Engineer: The target is a DUF2190 family protein from Kocuria rhizophila: MAYQSNPVFEYFNDSDRLTCLAGEDLVGKTFVKLAPSTNPQVPAVVPCAAGDRPFGVAQCDKKKGEKVTVYRRGVVSVTASAALTAGKIATAGANGKAAASTDNTGYGFVLADTANGDDAAVALAL

The starting antibody Fv, numbered sequentially along each chain: VH: EVQLQESGPSLVKPSQTLSLTCSVTGDSVTSKRSSWIRKFPGNKLEYMGYISKSGNIFYHPSLKSRISITRDTSKNQYYLQLNSVTTEDTATYYCARDMNEYWGQGTSVTVSS VL: DIVLTQSPATLSVTPGDSVSLSCRASQSIADALHWYQQKSHESPRLLIKYASKSLSGIPSRFSGSGSGTDFTLSINSVETEDFGMYFCQQAFTEGETFGGGTKLEIK

The predicted pose of the binder on its target:
Amino acid sequence: MAYQSNPVFEYFNDSDRLTCLAGEDLVGKTFVKLAPSTNPQVPAVVPCAAGDRPFGVAQCDKKKGEKVTVYRRGVVSVTASAALTAGKIATAGANGKAAASTDNTGYGFVLADTANGDDAAVALAL
Amino acid sequence: EVQLQESGPSLVKPSQTLSLTCSVTGDSVTSKRSSWIRKFPGNKLEYMGYISKSGNIFYHPSLKSRISITRDTSKNQYYLQLNSVTTEDTATYYCARDMNEYWGQGTSVTVSS
Amino acid sequence: DIVLTQSPATLSVTPGDSVSLSCRASQSIADALHWYQQKSHESPRLLIKYASKSLSGIPSRFSGSGSGTDFTLSINSVETEDFGMYFCQQAFTEGETFGGGTKLEIK
């Protein structure tokens, strides 16, 4: 087993999270969406594609079939797929990375200027 | 003051794995983004991918199934591994850091039988 | 992917001429466009970042302009040391696509 972590950083003490089942391999610090599940106490999640509506942010790297912590609220790190400006709203981009909203709709505020590929501080508003 | 130096083989046979090392001096390997870029014959540059300060990974889609970028903080190095090479992977390989502000000297790699 | 188209492919000039090199993006990249010079047998050198910001140690004859999809690198009074390849690169997305380059050569 290769060690893979890529954990979310929590910027404040105000996050909420759920335990989910990884329906596919997950990359930490990326948006995930709900997948089909017959057990409402263990929702299944998969990576977002660009434009998908996220359920939350994966806490760390996980393999399909593993349990994963998913952030639903709080200010957490999300990998930026593009340059982001403080005050802009994040949406799910390619591979579940944070992209800038073009229409002021989305899933959380970006709190600090972020270069593409770096961790954005996203105040989740799911 | 930041210096980057590529090292590795100059000749690799088709179907083998190309492994390159970038040695970083004057800065920590985790303090900035660490990238690999290659230049093909004919002066074409291709951004291969990066590992970010916090460990975020990006790989060019055309390489995604074959490429790995890793780092070792104790040696202050980062690495490129490119599997199943063909003659089309013949290029000069560069390590670059800090959104490509710092570049190594480049290492020429030929893929040939 | 974002495609960057550089024109012209080759620009033949006499030292002392002033020139402009074009880079056109297939979609808006705001100001996230970088310019590089690469001379024979050297590594690329970053000249301009974010369309118009010069780096320390870069001669003032180099300047950049543009935003959105159309970008220009200008060289006032080309010197013999300026001949070589010039590349643009987008840094708007993590793909960081390079243009095909413009060769600046002596007429």
């Amino acid at each position: 087993m290769a060690y893979q972590s890529n954990p979310v950083f929590e910027y404040f003490n105000d996050s909420d999270r759920l335990t989910c089942l990884a329906g596919e391999d997950l990359v930490g610090k990326t948006f995930v969406k709900l997948a089909p599940s017959t057990n409402p106490q263990v929702p299944a999640v998969v990576p977002c594609a660009a434009g998908d509506r996220p359920f939350g942010v994966a806490q760390c790297d996980k393999k399909k079939g593993e349990k994963v912590t998913v952030y639903r609220r709080g200010v957490v790190s999300v990998t930026a797929s593009a340059a982001l400006t403080a005050g802009k709203i994040a949406t799910a981009g390619a591979n579940g990375k944070a992209a800038a909203s073009t229409d002021n709709t989305g899933y959380g505020f970006v709190l600090a200027d972020t270069a593409n590929g770096d961790d954005a501080a996203v105040a989740l508003a799911l | 003051e930041v210096q980057l130096q590529e090292s590795g083989p100059s000749l690799v046979k088709p179907s083998q794995t190309l492994s390159l090392t970038c040695s970083v001096t004057g800065d920590s390997v985790t303090s900035k983004r660490s990238s690999w870029i290659r230049k093909f014959p004919g002066n074409k540059l291709e951004y291969m991918g990066y590992i970010s300060k916090s460990g975020n990974i990006f790989y060019h889609p055309s390489l995604k199934s074959r490429i790995s970028i890793t780092r070792d903080t104790s040696k202050n190095q980062y690495y490129l591994q490119l599997n199943s090479v063909t003659t089309e992977d013949t290029a000069t390989y560069y390590c670059a850091r800090d959104m490509n502000e710092y570049w190594g000297q480049g290492t020429s790699v030929t893929v040939s039988s | 992917d974002i495609v960057l188209t550089q024109s012209p492919a080759t620009l033949s000039v006499t030292p002392g001429d002033s020139v402009s090199l074009s880079c056109r993006a297939s979609q808006s990249i705001a100001d996230a466009l970088h310019w590089y010079q690469q001379k024979s047998h050297e590594s690329p050198r970053l000249l301009i970042k974010y369309a118009s910001k010069s780096l320390s140690g870069i001669p003032s004859r180099f300047s950049g302009s543009g935003s959105g999809t159309d970008f220009t690198l200008s060289i006032n009074s080309v010197e013999t040391e300026d001949f070589g390849m010039y590349f643009c690169q987008q840094a708007f997305t993590e793909g960081e696509t390079f243009g095909g380059g413009t060769k600046l050569e002596i007429k």

Every structure and binding effect here is computed, not measured.

In the first round, heavy-chain Asn56→Ile replaces a CDR-H2 residue that hydrogen-bonds to the target's Lys29, Thr79, Asp119 and Gly117 backbone. Harmful or helpful?

Analyst: Predicted to be very harmful. No reliable pose emerges, probably because isoleucine's side chain cannot make those hydrogen bonds.

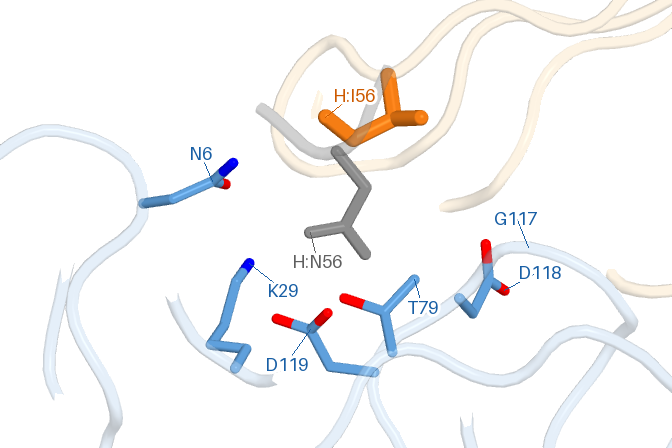
Heavy-chain Asn56→Ile near target Lys29, Thr79, Gly117 and Asp119, with the old side chain gray, the new orange and the target blue. The close-ups each come from a single predicted structure, whose polar contacts are dashed; the description keeps to bonds found in a majority of the models.

Engineer: Heavy-chain Gly55, next door, has no steady target contact. Could Gly55→Tyr boost binding?

Analyst: Predicted binding stays level. Tyrosine finds no lasting partner either, though the heavy-chain Ser54 backbone gains a hydrogen bond to target Lys29.

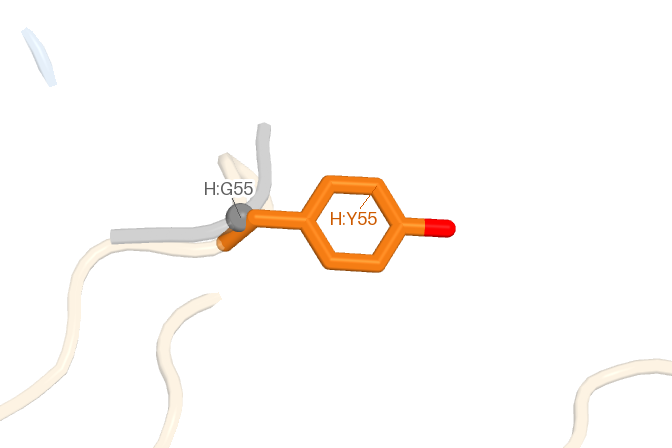
Heavy-chain Gly55→Tyr, with no target residue close enough to draw.

Engineer: Light-chain Ser54, in CDR-L2, is also off the interface. How does Ser54→Leu rank against the working design?

Analyst: They look equivalent in the predictions. Leucine doesn't engage the target either.

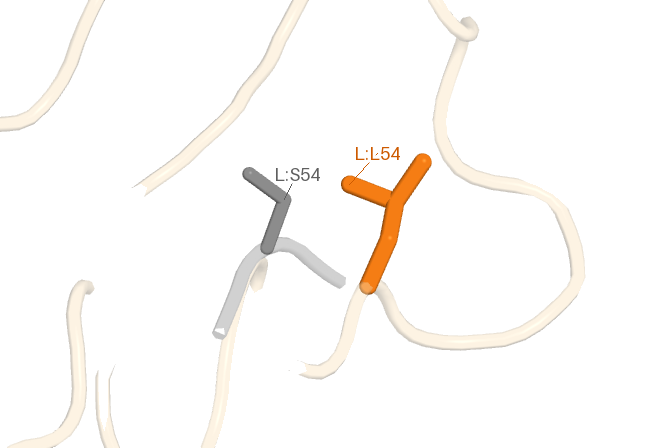
Light-chain Ser54→Leu, with no target residue nearby.

Engineer: Next come heavy-chain Asn56→Asp, in that hydrogen-bond network, and light-chain Thr93→Arg, where CDR-L3 grazes target Ser81, Ala82 and Asn116. Does the variant hold on as well?

Analyst: Far less well, by prediction, with no dependable pose. Aspartate loses asparagine's hydrogen-bond donor and may repel target Asp119, but the bulky arginine could also be responsible.

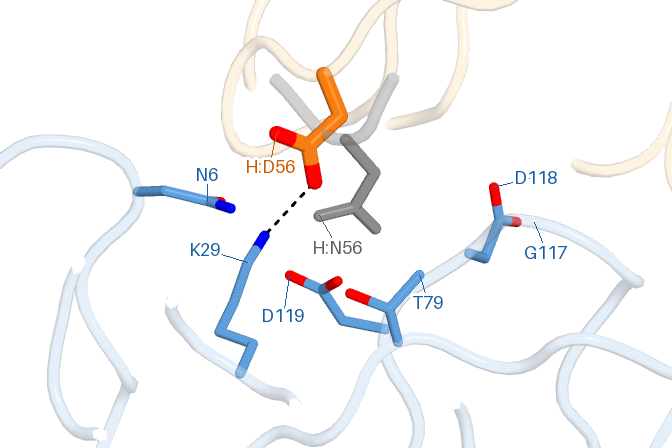
Heavy-chain Asn56→Asp near target Lys29, Thr79, Gly117 and Asp119.

Engineer: Heavy-chain Arg33, in CDR-H1, hydrogen-bonds to the side chain and backbone of target Asn116. Will the target be bound less tightly after Arg33→His?

Analyst: No, much more tightly in the model, so this becomes the working design. Histidine keeps the backbone bond and packs against target Ala115. The pose shifts: heavy-chain Tyr50 now rests on target Asn116, and heavy-chain Ser52 on Gly117 and Asp118, while heavy-chain Ser54 and Asn56 give up some hydrogen bonds. The shorter side chain plausibly lets this target segment sit closer.

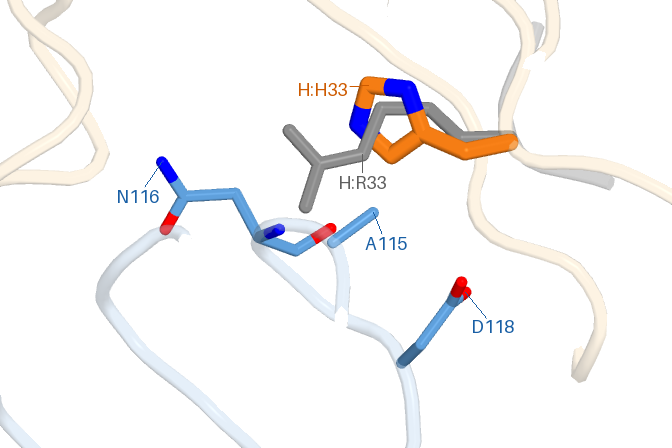
Heavy-chain Arg33→His near target Ala115, Asn116 and Asp118, with the old binder laid onto the new pose.

Engineer: Light-chain Ala91, in CDR-L3, now shares a backbone hydrogen bond with target Ala83. Does Ala91→Ser harm or help?

Analyst: It is predicted to help, and it carries forward. The bond persists, and light-chain Ala30 gains packing on target Thr102, while light-chain Tyr50 loses packing on target Leu84 and light-chain Lys53 its salt bridge to target Asp113. These exchanges don't clearly explain the gain.

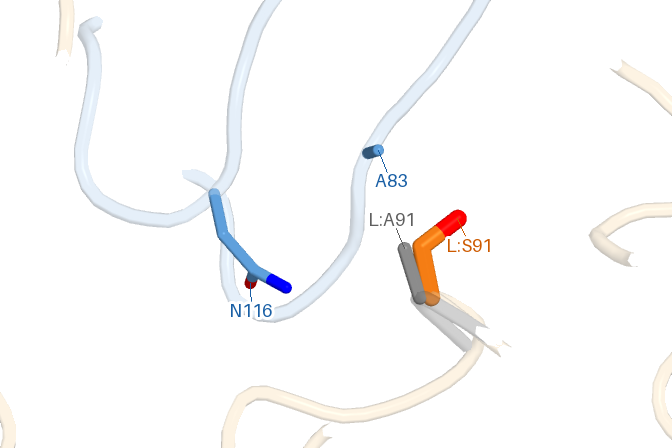
Light-chain Ala91→Ser near target Ala83 and Asn116.

Engineer: Light-chain Tyr50, in CDR-L2, packs against target Ala83 and Thr85 and hydrogen-bonds to the backbone of Ala83 and Leu84. Could Tyr50→Asn strengthen binding?

Analyst: No, predicted binding drops. Asparagine makes only a hydrogen bond to target Thr85, apparently lacking the ring's reach and packing surface.

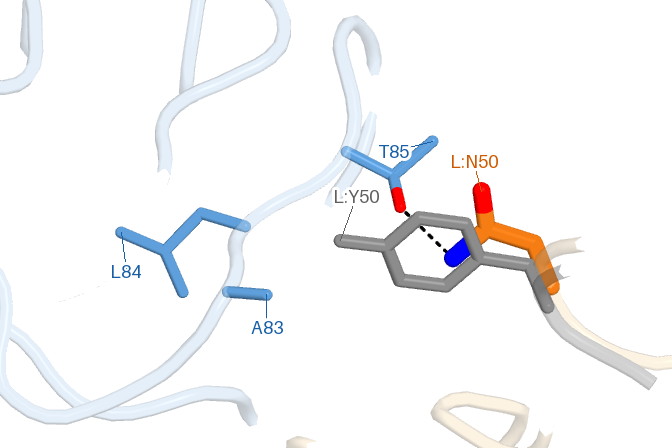
Light-chain Tyr50→Asn near target Ala83, Leu84 and Thr85.

Engineer: Heavy-chain Met99, in CDR-H3, lies against target Thr114 and Ala115. Which binds more strongly, Met99→Gln or the working design?

Analyst: Neither, as modelled, so methionine stays. Glutamine loses Thr114 but still packs on Ala115, perhaps because its length is similar.

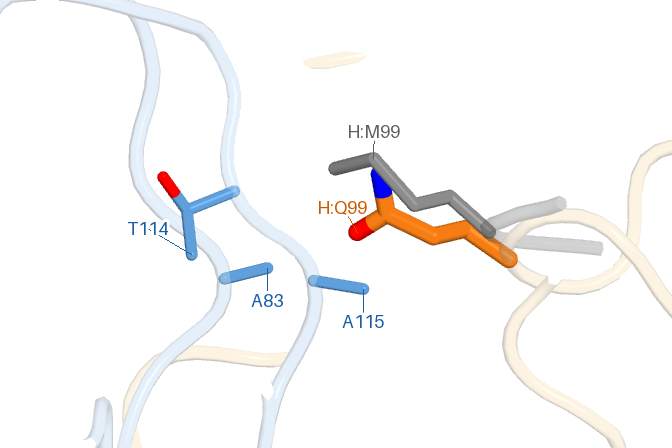
Heavy-chain Met99→Gln near target Ala83, Thr114 and Ala115.

Engineer: In CDR-L1, light-chain Asp31 forms a salt bridge with target Lys88, and light-chain Ala32 has no steady contact. With Asp31→Glu and Ala32→Leu, does the binder hold on as well?

Analyst: Even better, the predictions say, and both mutations join the working design. Glutamate keeps the salt bridge and also packs along Lys88, while leucine reaches target Ala100. Heavy-chain Met99 loses target Thr114. Longer side chains probably fill spare room, though neither can take the credit alone.

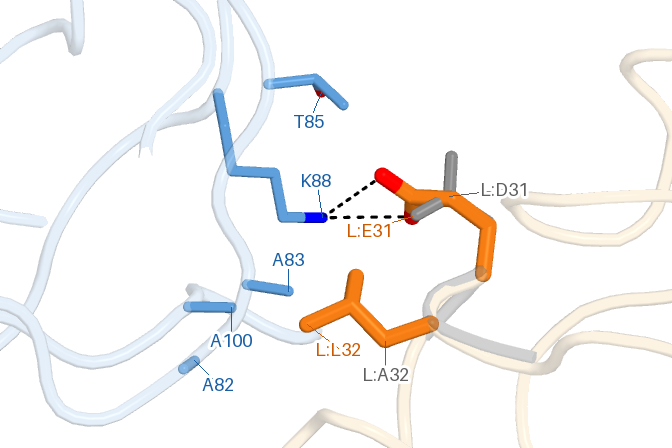
Light-chain Asp31→Glu and Ala32→Leu near target Ala83, Thr85, Lys88 and Ala100.

Engineer: Light-chain Ser54→Leu returns with light-chain Leu55→Ile. Neither original residue steadily touches the target. Will binding be looser?

Analyst: It is predicted to be about equally tight. Both replacements stay off the interface, and neither is kept.

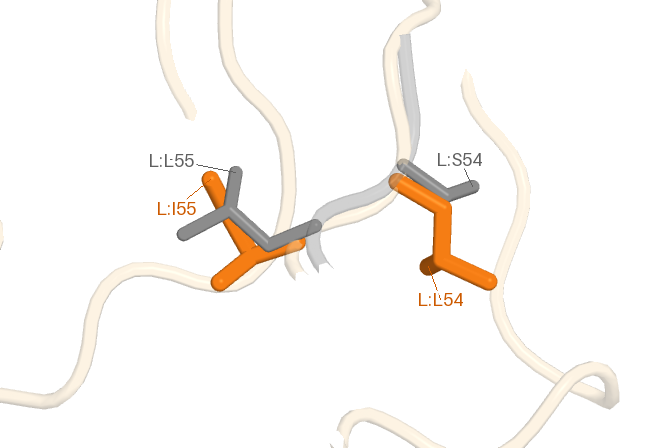
Light-chain Ser54→Leu and Leu55→Ile, with no target residue nearby.

Engineer: Light-chain Ser91 packs on target Ala83 alongside their backbone bond. Is Ser91→Leu harmful or helpful?

Analyst: Very harmful, by prediction. Leucine keeps both contacts and adds a backbone bond to target Asn116, but the surrounding light-chain contacts rearrange: Leu32, Tyr50 and Glu94 lose packing on target Ala100, Ala83 and Asn116 respectively, despite some gains elsewhere. Since alanine and serine both fit, bulk is the likely problem.

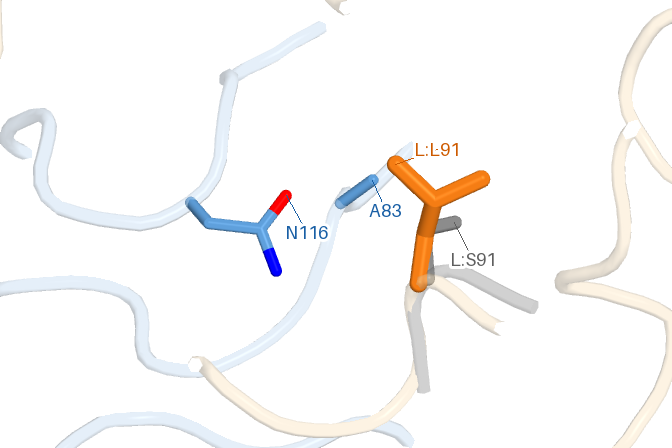
Light-chain Ser91→Leu near target Ala83 and Asn116.

Engineer: Heavy-chain Met99 now packs only on target Ala115. Could Met99→Gln boost binding in this setting?

Analyst: No, this time predicted binding falls. Glutamine still touches Ala115, while light-chain Leu32 trades target Ala100 for Ala83 and the light-chain Ser91 backbone bonds to target Asn116. The cause is unclear, but the earlier neutral result suggests that tolerance for glutamine depends on the surrounding residues.

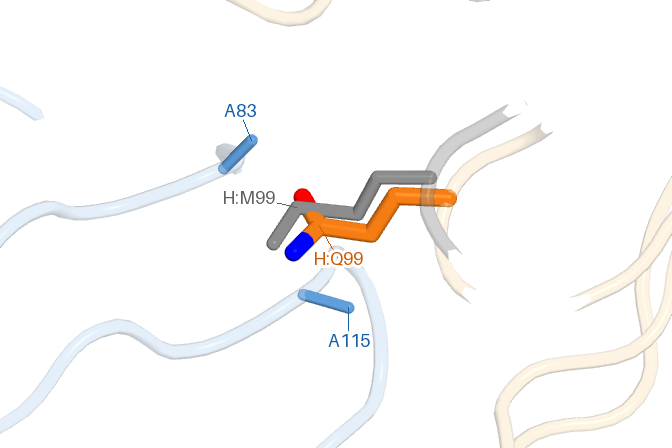
Heavy-chain Met99→Gln near target Ala83 and Ala115.

Engineer: Light-chain Ser28 rests on target Thr102. Light-chain Glu94 packs on target Ser81 and Asn116 and forms a salt bridge with Lys97. How does Ser28→Phe plus Glu94→Asp compare with the working design?

Analyst: The working design is predicted to bind far more strongly, and the variant has no trustworthy pose. Aspartate may fall short of Lys97, or phenylalanine may crowd Thr102; this round can't separate the two.

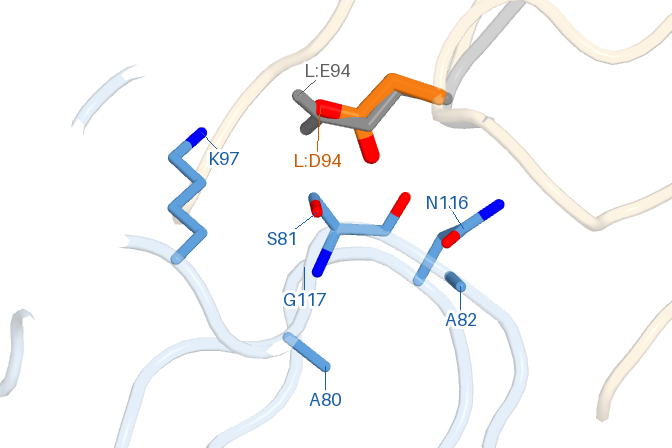
Light-chain Glu94→Asp near target Ser81, Lys97 and Asn116.

Engineer: Heavy-chain Phe58, in CDR-H2, makes no lasting target contact. Does Phe58→His hold on as well?

Analyst: Less well, in the model. Histidine makes no steady contact either. Light-chain Glu31 swaps its salt bridge with target Lys88 for a hydrogen bond to Thr85, and light-chain Leu32 picks up target Ala83. The effect seems indirect, and its route is unexplained.

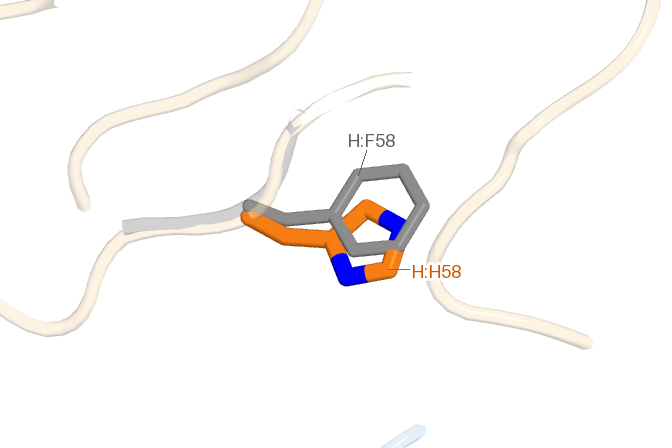
Heavy-chain Phe58→His, with no target residue nearby.

Engineer: Light-chain Ser54 is still off the interface. Does Ser54→Leu alone loosen binding now?

Analyst: No, predicted binding is about the same. Leucine again finds no partner. Light-chain Leu32 loses target Ala100 at no evident cost, so that contact may not be essential.

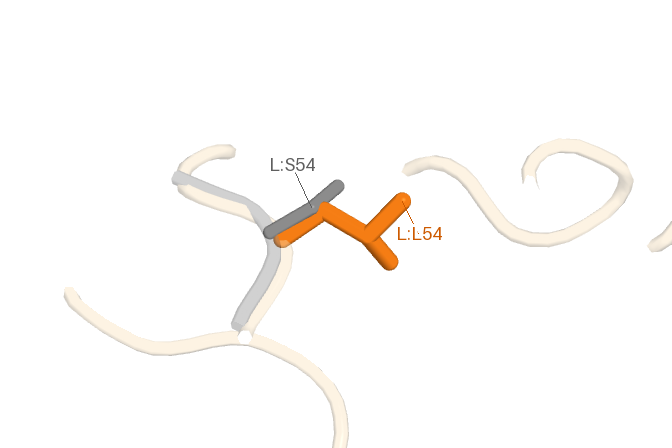
Light-chain Ser54→Leu, with no target residue close enough to draw.

Engineer: Heavy-chain Ser52, in CDR-H2, hydrogen-bonds to the backbone of target Gly117 and packs on Gly117 and Asp118. Does Ser52→Asp harm or help?

Analyst: The predicted harm is large, and no convincing pose remains. Aspartate is bigger, lacks serine's hydroxyl and would bring negative charge close to Asp118.

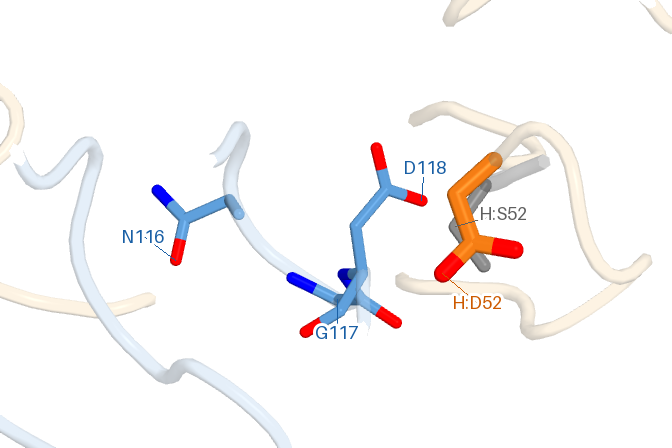
Heavy-chain Ser52→Asp near target Asn116, Gly117 and Asp118, with the variant laid onto the earlier design's pose.

Engineer: Could the opposite charge, heavy-chain Ser52→Lys, boost binding at that same spot?

Analyst: No, predicted binding falls sharply, again without a reliable pose. Since both charges fare badly, the likelier requirement is a small side chain that can hydrogen-bond to the target backbone.

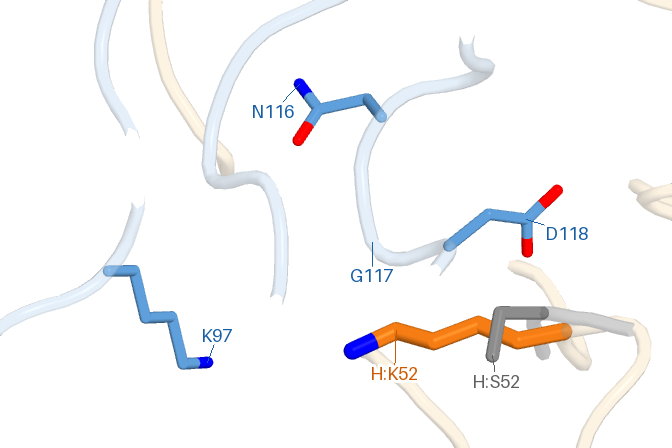
Heavy-chain Ser52→Lys near target Lys97, Asn116, Gly117 and Asp118.

Engineer: Which design comes out best overall?

Analyst: The one carrying heavy-chain Arg33→His and light-chain Asp31→Glu, Ala32→Leu and Ala91→Ser. It is predicted to bind far better than the start, with a confidently modelled interface.

Its sequence: VH: EVQLQESGPSLVKPSQTLSLTCSVTGDSVTSKHSSWIRKFPGNKLEYMGYISKSGNIFYHPSLKSRISITRDTSKNQYYLQLNSVTTEDTATYYCARDMNEYWGQGTSVTVSS VL: DIVLTQSPATLSVTPGDSVSLSCRASQSIAELLHWYQQKSHESPRLLIKYASKSLSGIPSRFSGSGSGTDFTLSINSVETEDFGMYFCQQSFTEGETFGGGTKLEIK

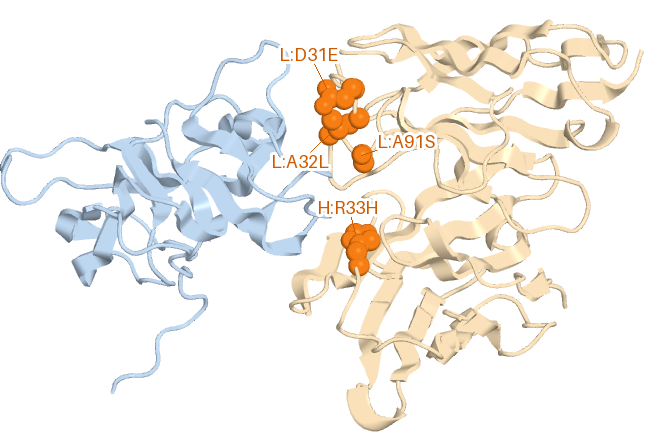
The whole final complex, with the target pale blue, the binder pale orange and the side chains that differ from the start as orange spheres.

Engineer: What does this target want from a binder?

Analyst: The predictions favor a close fit against its Ala115 to Asp118 segment. On the heavy chain, that means compact His33, aromatic Tyr50, small Ser52 and the Asn56 amide, all hydrogen-bonding to the target backbone, with Met99 against target Ala115.

On the light chain, they favor aromatic Tyr50 over target Ala83 and Thr85, and a small residue at 91, preferably serine. Glu31 and Glu94 supply negative charges for target Lys88 and Lys97, while Leu32 and Phe92 offer hydrophobic surface to target Ala100, though these residues' individual contributions aren't isolated.

They argue against large or charged residues at heavy-chain 52, bulk at light-chain 91, and shrinking light-chain Tyr50. Heavy-chain Asn56, tested only in the starting pose, looks risky to replace, as does heavy-chain Phe58 despite its lack of direct contact. The mutations at heavy-chain 55 and light-chain 54 and 55 stay off the interface and bring no predicted gain.